# Changing a minibinder against a Scenedesmaceae deaminase domain protein

The target was a CMP/dCMP-type deaminase domain-containing protein from Scenedesmaceae.

Target sequence: MHPQFRSKVMFACFTAETSFSFASAGDHTDTPSCCAERNLLAAWVARASRAGVPRHQVVHWVRRKAGGSITVWRHLADGSLGVSVPCVVCKAALARFDLRVTCMVAPGQWYCGRLTEPGAPTAKATSAQRRFKFKS

Starting binder: NPPVESSGNSPKGRAIIKKYAEDMDRLNKEIARAFLAGNKKEVKRLVKELNKLVRKMEREIRQ

Predicted complex (target, then binder):
């Protein structure tokens, strides 16, 4: 019995001064990934490939284009912001790119830093990730 | 020198984040509303403003 109201939406954007770059999740119902941050990273990995960046340099190239950090936020159905701590899969991806993360950890409380450092918020698997991994 | 880069975990970092929290809340809500309304031009403008805000916050954390 999932609610049929307007879905919650996750957003992510890089903090680079000179480029506009954002992604969302929750607007594409057929996507197994619900993580805006992975959508954004995937788009820029693809861009690095089209630009001819050698595979072993892609992570550094993407991190440089991102400006070293990413902001993640979550819009709830009632118009308020929700906790936006990246899920376990997205945490691993963001750590691989060595990105600092700005995200909400509780109402009115933000975190800014790497997710792998002491005091970082705890990442959890999403319901979709649990269902997807169990099926496969 | 400390190995810490731009981190908000220090007491100074937490205080700086708190200073910016209200503006981040407001911009993120505005971006979400513009996005759900299909206003792509407004989304782009607001995301640029959010980027400026976050970069300013991160610079303060680093100093």
């Amino acid at each position: 019995m999932h609610p049929q109201f307007r879905s919650k939406v996750m957003f992510a954007c890089f903090t680079a001064e000179t480029s506009f770059s954002f992604a969302s999740a929750g607007d594409h119902t057929d996507t197994p990934s619900c993580c805006a941050e992975r959508n954004l990273l995937a788009a820029w990995v693809a861009r690095a490939s089209r630009a001819g960046v050698p595979r072993h340099q892609v992570v550094h190239w993407v991190r440089r284009k991102a400006g070293g950090s990413i902001t993640v936020w979550r819009h709830l159905a009632d118009g308020s912001l929700g906790v936006s701590v990246p899920c376990v899969v997205c945490k691993a991806a963001l750590a691989r790119f060595d990105l600092r993360v700005t995200c909400m950890v509780a109402p009115g409380q933000w975190y800014c830093g790497r997710l792998t450092e002491p005091g970082a918020p705890t990442a959890k698997a999403t319901s979709a990730q649990r269902r997807f991994k169990f099926k496969s | 020198n400390p190995p810490v880069e731009s981190s908000g975990n220090s007491p100074k970092g937490r205080a700086i984040i708190k200073k910016y929290a209200e503006d981040m809340d407001r911009l993120n809500k505005e971006i979400a509303r513009a996005f759900l309304a299909g206003n792509k031009k407004e989304v782009k403008r607001l995301v640029k403003e959010l980027n400026k805000l976050v970069r300013k916050m991160e610079r303060e954390i680093r100093q």

None of these binders was made or tested; the structures and the effects on binding are all predictions.

## Trial 1: D25->T, K44->R, K48->R

Modelled with the target, the D25->T, K44->R, K48->R variant seemed a stronger binder and became the best design so far. On the binder's first helix, T25 kept the aspartate's hydrogen bond to target W110 but gave up packing against target L81. On the second, R48 settled against target T18, which R44 only grazed. Removing a charge beside hydrophobic residues may have helped, though no change was tried alone.

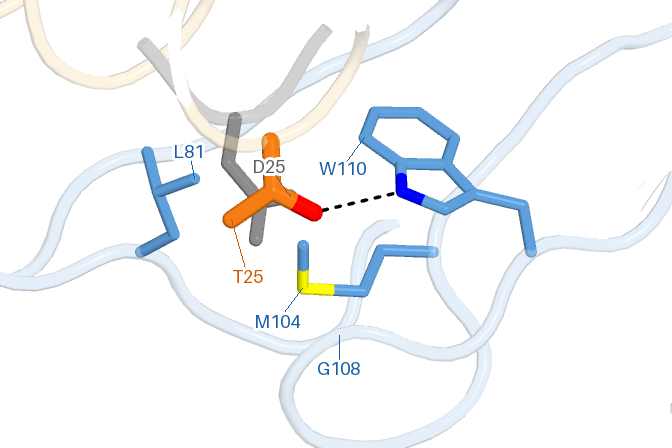
D25->T near target L81 and W110, with the old side chain gray, the new one orange and target residues blue. These views use one predicted model apiece and draw its polar contacts as dashes; the text counts only contacts that most of the models share.

## Trial 2: N9->H, R44->N, E58->V

The predicted effect of N9->H, R44->N and E58->V was strongly unfavorable. In the binder's loop, H9 lost the asparagine's hydrogen bonds to target Y111 and E117, while position 44 stayed peripheral. On the second helix, E58 had hydrogen-bonded to target S69, formed a salt bridge with R100 and packed against C112. Valine, short and uncharged, hardly reached them, which was plausibly costly.

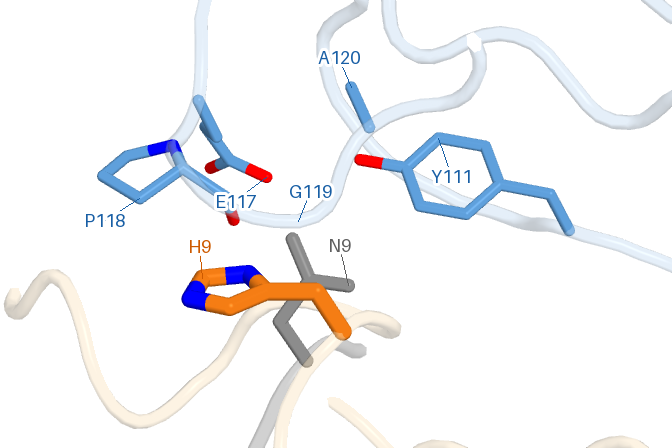
N9->H beside target Y111, E117, P118 and G119.

## Trial 3: A21->P, F35->M, R55->E, E58->R

Next came A21->P, F35->M, R55->E and E58->R, which were predicted to hurt binding badly. No reliable pose emerged, so I could reason only from the old contacts. Binder F35 had rested on target F11 and binder R55 on target T15. The charge reversal at 58 would have confronted target R100 with another arginine, and proline could have distorted the first helix.

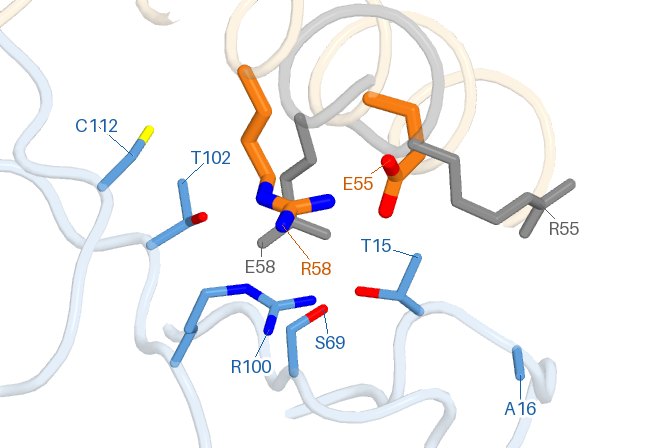
E58->R and R55->E with target T15, S69, R100 and C112.

## Trial 4: A32->T, K40->M, V47->L, R62->N

The A32->T, K40->M, V47->L, R62->N mutant was expected to bind about as avidly as the best design so far, and was not kept. Binder T32 added packing on target F11 and a hydrogen bond to W73. Binder L47 traded target W73 for T18 and F20, and M40 also reached that phenylalanine. N62 removed a positive charge near target R100, but binder E58 slipped off target C112. The added contacts brought no net gain.

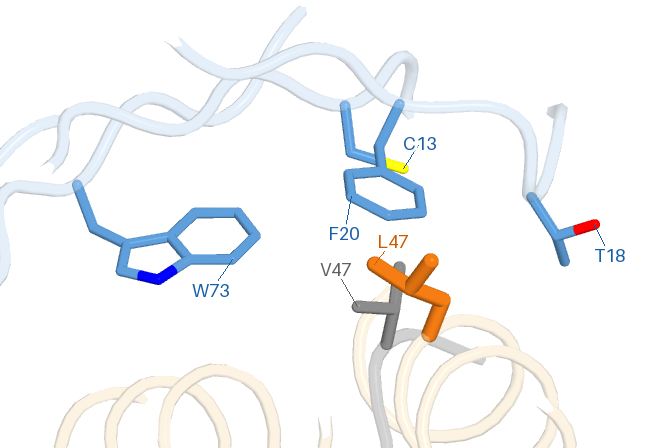
V47->L among target C13, T18, F20 and W73.

## Trial 5: N28->K, K29->E, A32->P, V43->T

With N28->K, K29->E, A32->P and V43->T, the binder lost predicted affinity. Its K28 gained hydrogen bonds to target T71 and the V72 backbone, and P32 reached target F11. Binder positions 29 and 43 kept their partners, but V47 lost target C13 and W73. I suspected that a helical proline and a lysine crowded among hydrophobic residues outweighed the new bonds.

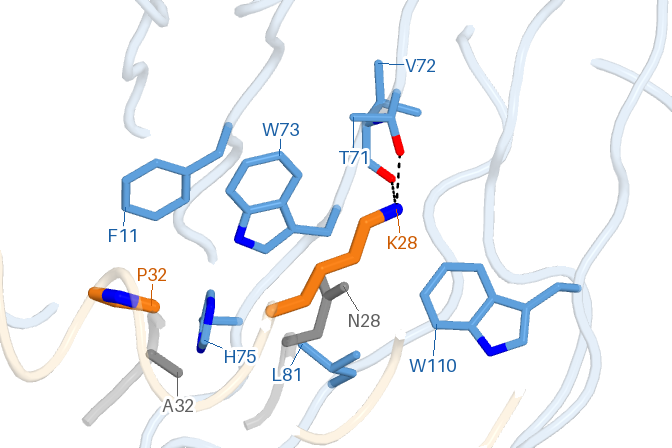
N28->K and A32->P near target F11, T71, W73 and H75.

## Trial 6: S7->A, K29->Y, V43->R

In the modelled complex, the S7->A, K29->Y, V43->R variant seemed about equal to the best design so far, which stayed. Binder K29 had packed only on target L81; tyrosine spread across H2, P3, H75 and S80 too. Binder R43 swapped target F20 for F22. Meanwhile, the hydrogen bonds from binder position 7 to target E117 and from binder T25 to target W110 disappeared, perhaps offsetting the broader packing.

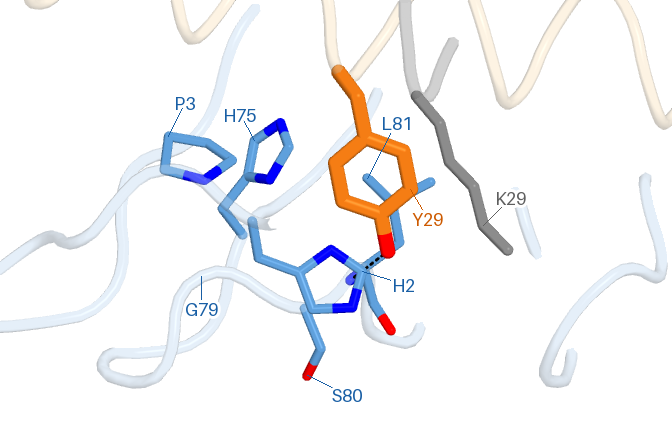
K29->Y with target H2, P3, H75, S80 and L81.

## Trial 7: I17->K, N28->Q, I31->K, E58->Q

For I17->K, N28->Q, I31->K and E58->Q, the computed effect was severely unfavorable, and the binder had no dependable pose. Its I17 had covered target W110 and C112, and its N28 and I31 had lain against target W73. Lysines would have brought charge onto these hydrophobic surfaces, while Q58 could not form the salt bridge to target R100. Either could have contributed.

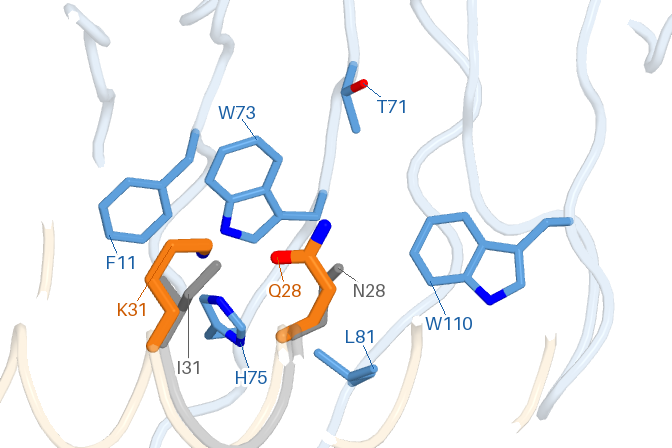
N28->Q and I31->K near target W73, L81 and W110.

## Trial 8: T25->I, N28->V, A32->N, E58->D

Taken together, T25->I, N28->V, A32->N and E58->D made little predicted difference and were not carried forward. Binder I25 exchanged the hydrogen bond to target W110 for packing on L81, M104 and W110. Binder V28 kept the asparagine's partners, and N32 added target F11. The shorter D58 lost target S69 but preserved the salt bridge to R100, suggesting that the charge mattered more than that hydrogen bond.

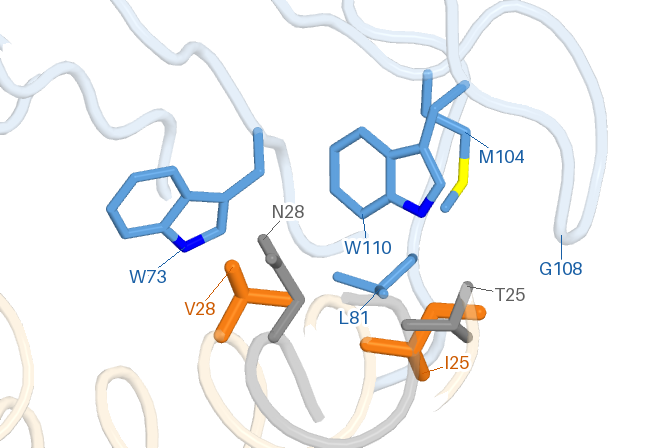
N28->V and T25->I against target W73, L81, M104 and W110.

## Trial 9: S7->G, N9->G, N28->L, N51->Q

The S7->G, N9->G, N28->L, N51->Q mutant was expected to bind much like the best design so far, which remained in place. The glycines shed the binder loop's hydrogen bonds at those positions, including those to target E117, so these appeared dispensable here. Binder L28 kept packing on target W73, L81 and W110. On the second helix, Q51 retained an amide, bonding to the backbone of target F14 as well as E17.

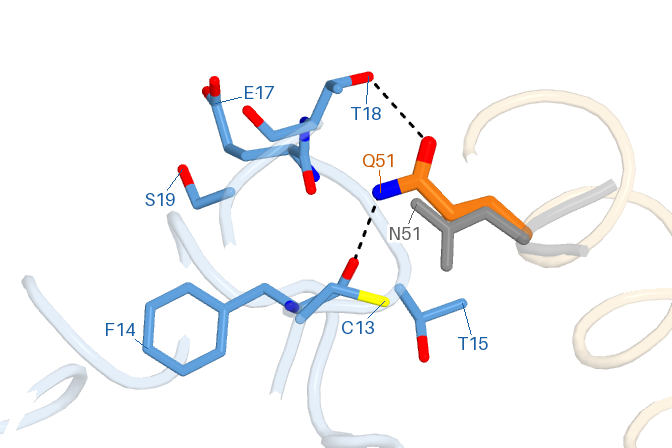
N51->Q beside target F14, T15 and E17.

## Trial 10: A21->S, V47->A, N51->Y, E58->R

The variant with A21->S, V47->A, N51->Y and E58->R lost affinity in the prediction. Binder S21 made as little contact as alanine, but A47 left target C13 and W73 for F20. Binder Y51 packed along target F14 to A16 without the backbone hydrogen bond to E17, and binder V54 and R55 lost target T15. Binder R58 put like charges together at target R100. The second helix seemed to have lost several anchors at once.

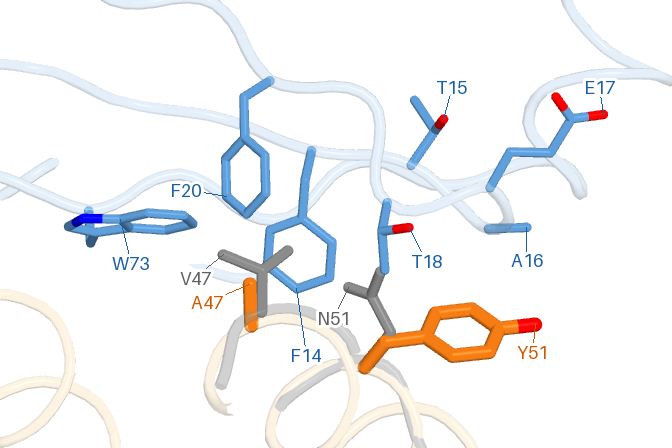
N51->Y and V47->A near target F14, T15, A16 and F20.

## Trial 11: S7->V, L36->Y, N51->H, V54->L

Modelled on the target, the S7->V, L36->Y, N51->H, V54->L variant appeared a much weaker binder. Its V7 lost target E117, while Y36 found target V9. Binder H51 bonded to the target's F14 backbone instead of E17 and, like binder R55, stopped packing on T15. Binder L54 kept target T15 but lost T102. The bulkier side chains may have fitted this target loop poorly.

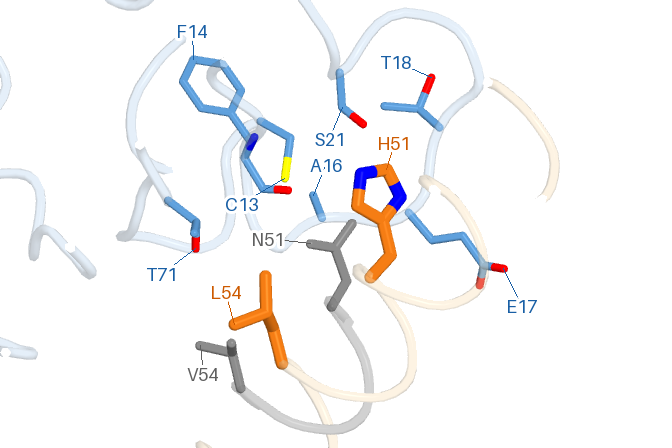
N51->H and V54->L near target C13, F14, E17 and T71.

## Trial 12: N28->A, A32->T, F35->Y, V47->L

The predicted effect of N28->A, A32->T, F35->Y and V47->L was favorable, and this became the best design so far. Binder A28 lost target W110 but still packed on W73 and L81, and its backbone hydrogen-bonded to W73. Binder T32 again reached target F11 and bonded to W73. Binder Y35 extended from target F11 to F20 and F22, while L47 covered target C13, T18 and F20. Fuller coverage of this aromatic patch may have helped, although T32 and L47 had brought no gain in trial 4's combination.

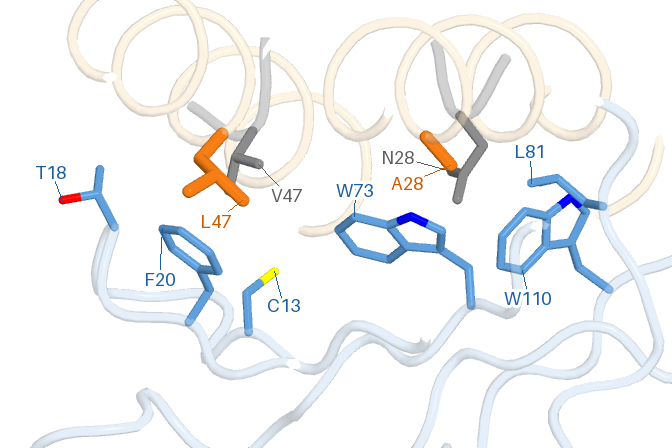
V47->L and N28->A with target C13, T18, F20, W73 and L81.

## Trial 13: S6->I, M24->Y, N51->H

Then came S6->I, M24->Y and N51->H, predicted to harm binding considerably. Binder I6 exchanged a hydrogen bond to target E117 for packing on R100, and Y24 added target T102 to W110. Binder N51 had bonded to the backbone of target F14, T15 and E17; histidine kept only the T15 bond, and binder R55 lost its own bond there. As in trial 11, a ring seemed a poor substitute for the amide.

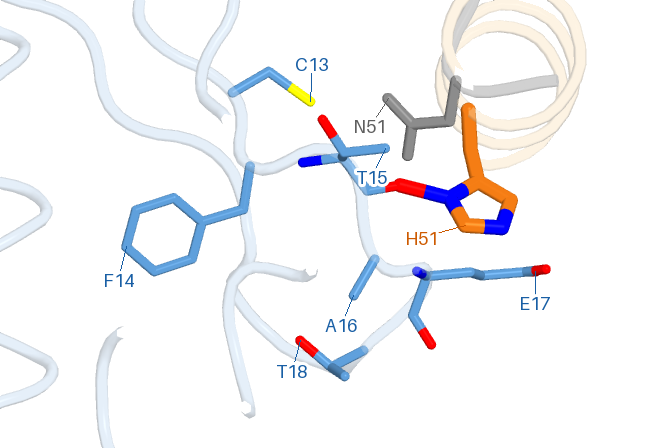
N51->H beside target F14, T15, A16 and E17.

## Trial 14: A21->M, L47->F, L50->I, E58->L

The A21->M, L47->F, L50->I, E58->L mutant was expected to bind far less avidly than the best design so far. Binder F47 traded target T18 for F22 and W73, and I50 stayed on that tryptophan. However, binder position 21 lost its backbone hydrogen bond to target W110, and L58 kept only target C112, abandoning S69 and R100. Extra aromatic packing apparently could not replace those polar contacts.

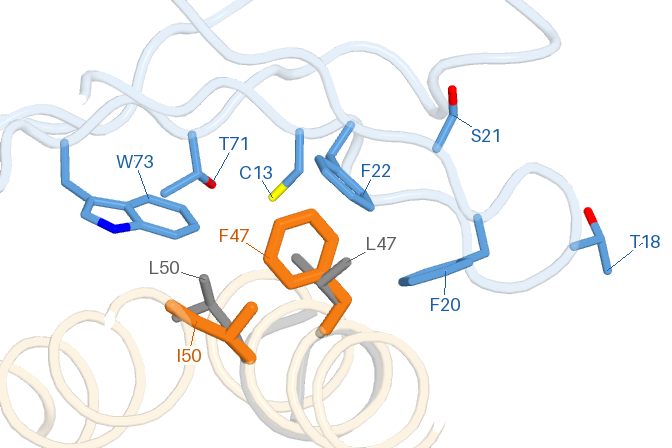
L47->F and L50->I among target C13, F20, F22 and W73.

## Trial 15: S6->W, A28->G, K29->R, M57->I

Carrying S6->W, A28->G, K29->R and M57->I, the binder gave up some computed affinity. Its W6 left target E117 for R100, and R29 lost target S80. Binder G28 kept the backbone bond to target W73 but had no methyl to pack there or on L81. Binder I57 fell short of target C112, and binder E58 and I61 lost it too. Thinner packing on both helices was a plausible cause.

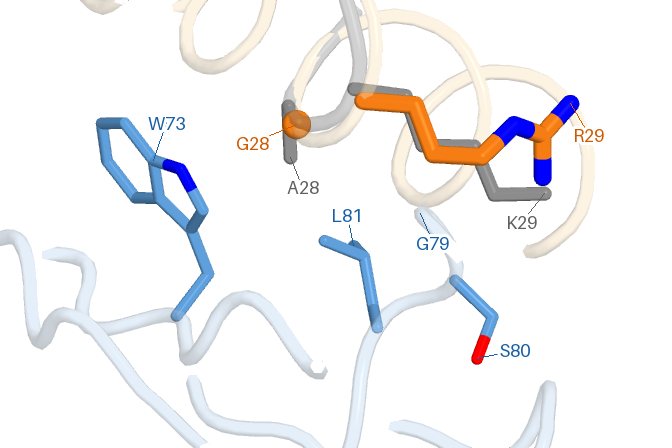
K29->R and A28->G near target W73, S80 and L81.

## Trial 16: G8->M, T32->D, L36->H

In its modelled complex, the G8->M, T32->D, L36->H variant looked far weaker. Binder M8 gained packing on target C112, and H36 on target R6. Binder D32 kept target H75 but lost F11 and the hydrogen bond to W73, to which binder A28 also stopped bonding. Threonine and asparagine had been tolerated at 32, so a carboxylate among aromatic rings was a likely liability.

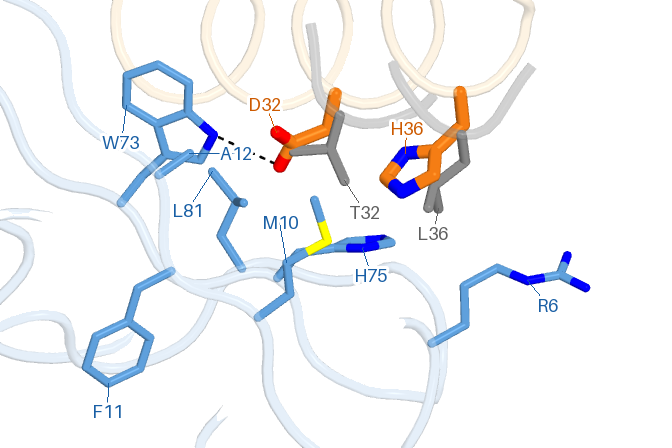
T32->D and L36->H near target R6, F11, W73 and H75.

## Trial 17: A21->H, L50->E, M57->I

The computed effect of A21->H, L50->E and M57->I was heavily unfavorable, and the binder shifted on the target. Its H21 lost the backbone bond to target W110, E50 came away from target W73, and I57 again missed target C112. Replacing leucine with a charge beside tryptophan probably suited the site poorly, though all these losses came together.

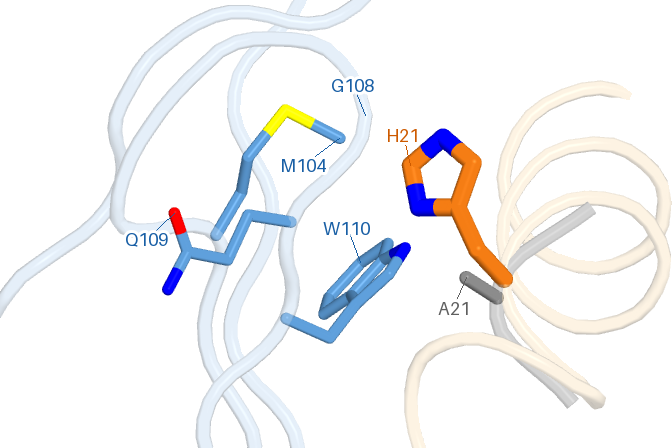
A21->H near target M104, G108 and W110.

## Trial 18: A21->V, A28->I, V54->F, E58->D

Here A21->V, A28->I, V54->F and E58->D were predicted to hurt binding greatly. Binder V21 packed on target G108, I28 reached target W110, and F54 pressed on target T71 and T102. Yet binder positions 21 and 25 lost their hydrogen bonds to target W110, and position 28 its bond to W73. Binder D58 kept only its salt bridge. Since valine and leucine at 28 and aspartate at 58 had been tolerated earlier, I suspected the combined bulk.

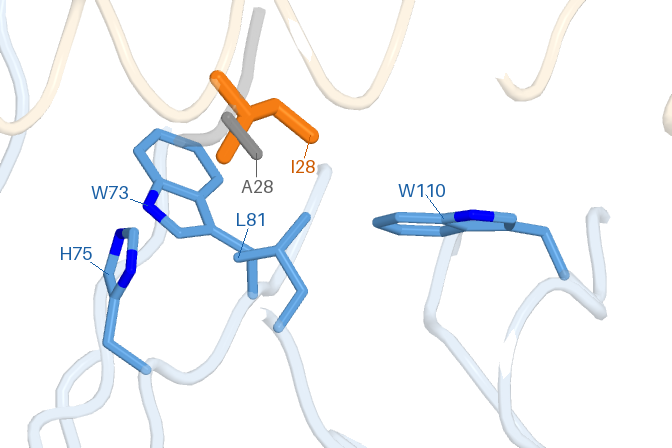
A28->I against target W73, L81 and W110.

## The best design

The design from trial 12 was the best overall, with a confidently modelled interface and stronger predicted binding than the start. It carried D25->T, N28->A, A32->T, F35->Y, K44->R, V47->L and K48->R.

Final binder: NPPVESSGNSPKGRAIIKKYAEDMTRLAKEITRAYLAGNKKEVRRLLRELNKLVRKMEREIRQ

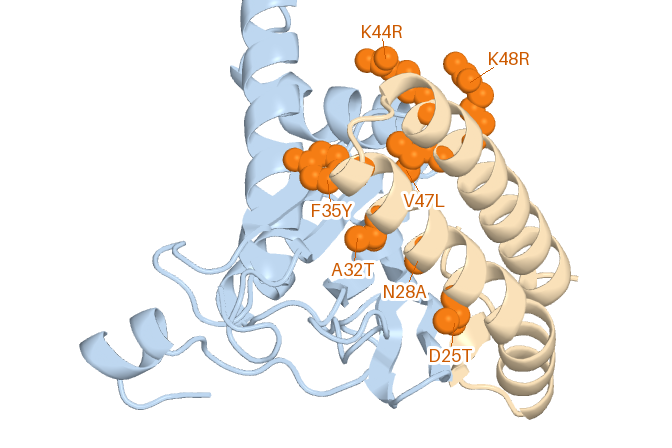
The final complex, with the target pale blue, the binder pale orange and side chains that differ from the start as orange spheres.

## What this target wants

Changes always came in groups, so these preferences are inferences. The predictions favored hydrophobic cover for the target's strands: binder I17 and M24 on target W110, binder I31 and L50 on target W73, and binder M57 and I61 on target C112. Binder Y35 and L47 suited the patch around target F11, C13, F20 and F22.

Along the binder's first helix, the predictions favored modest side chains: alanine at 21 and 28, and threonine at 25 and 32, hydrogen-bonded to target W110 and W73 respectively. Every variant that replaced A21 fared worse, whereas position 28 could accept valine or leucine.

On the second helix, they favored an amide at 51 for the backbone of the target's F14 to E17 stretch, supported by binder R55, and an acid at 58, preferably glutamate, facing target R100. The binder's loop contacts at 7 and 9 seemed more expendable.

The predictions argued against helical prolines, charges at binder positions 17, 31, 32 and 50, rings at 51, extra bulk at 54, isoleucine at 57 and loss of the negative charge at 58. Added packing did not improve predicted binding when the polar anchors were lost along the way.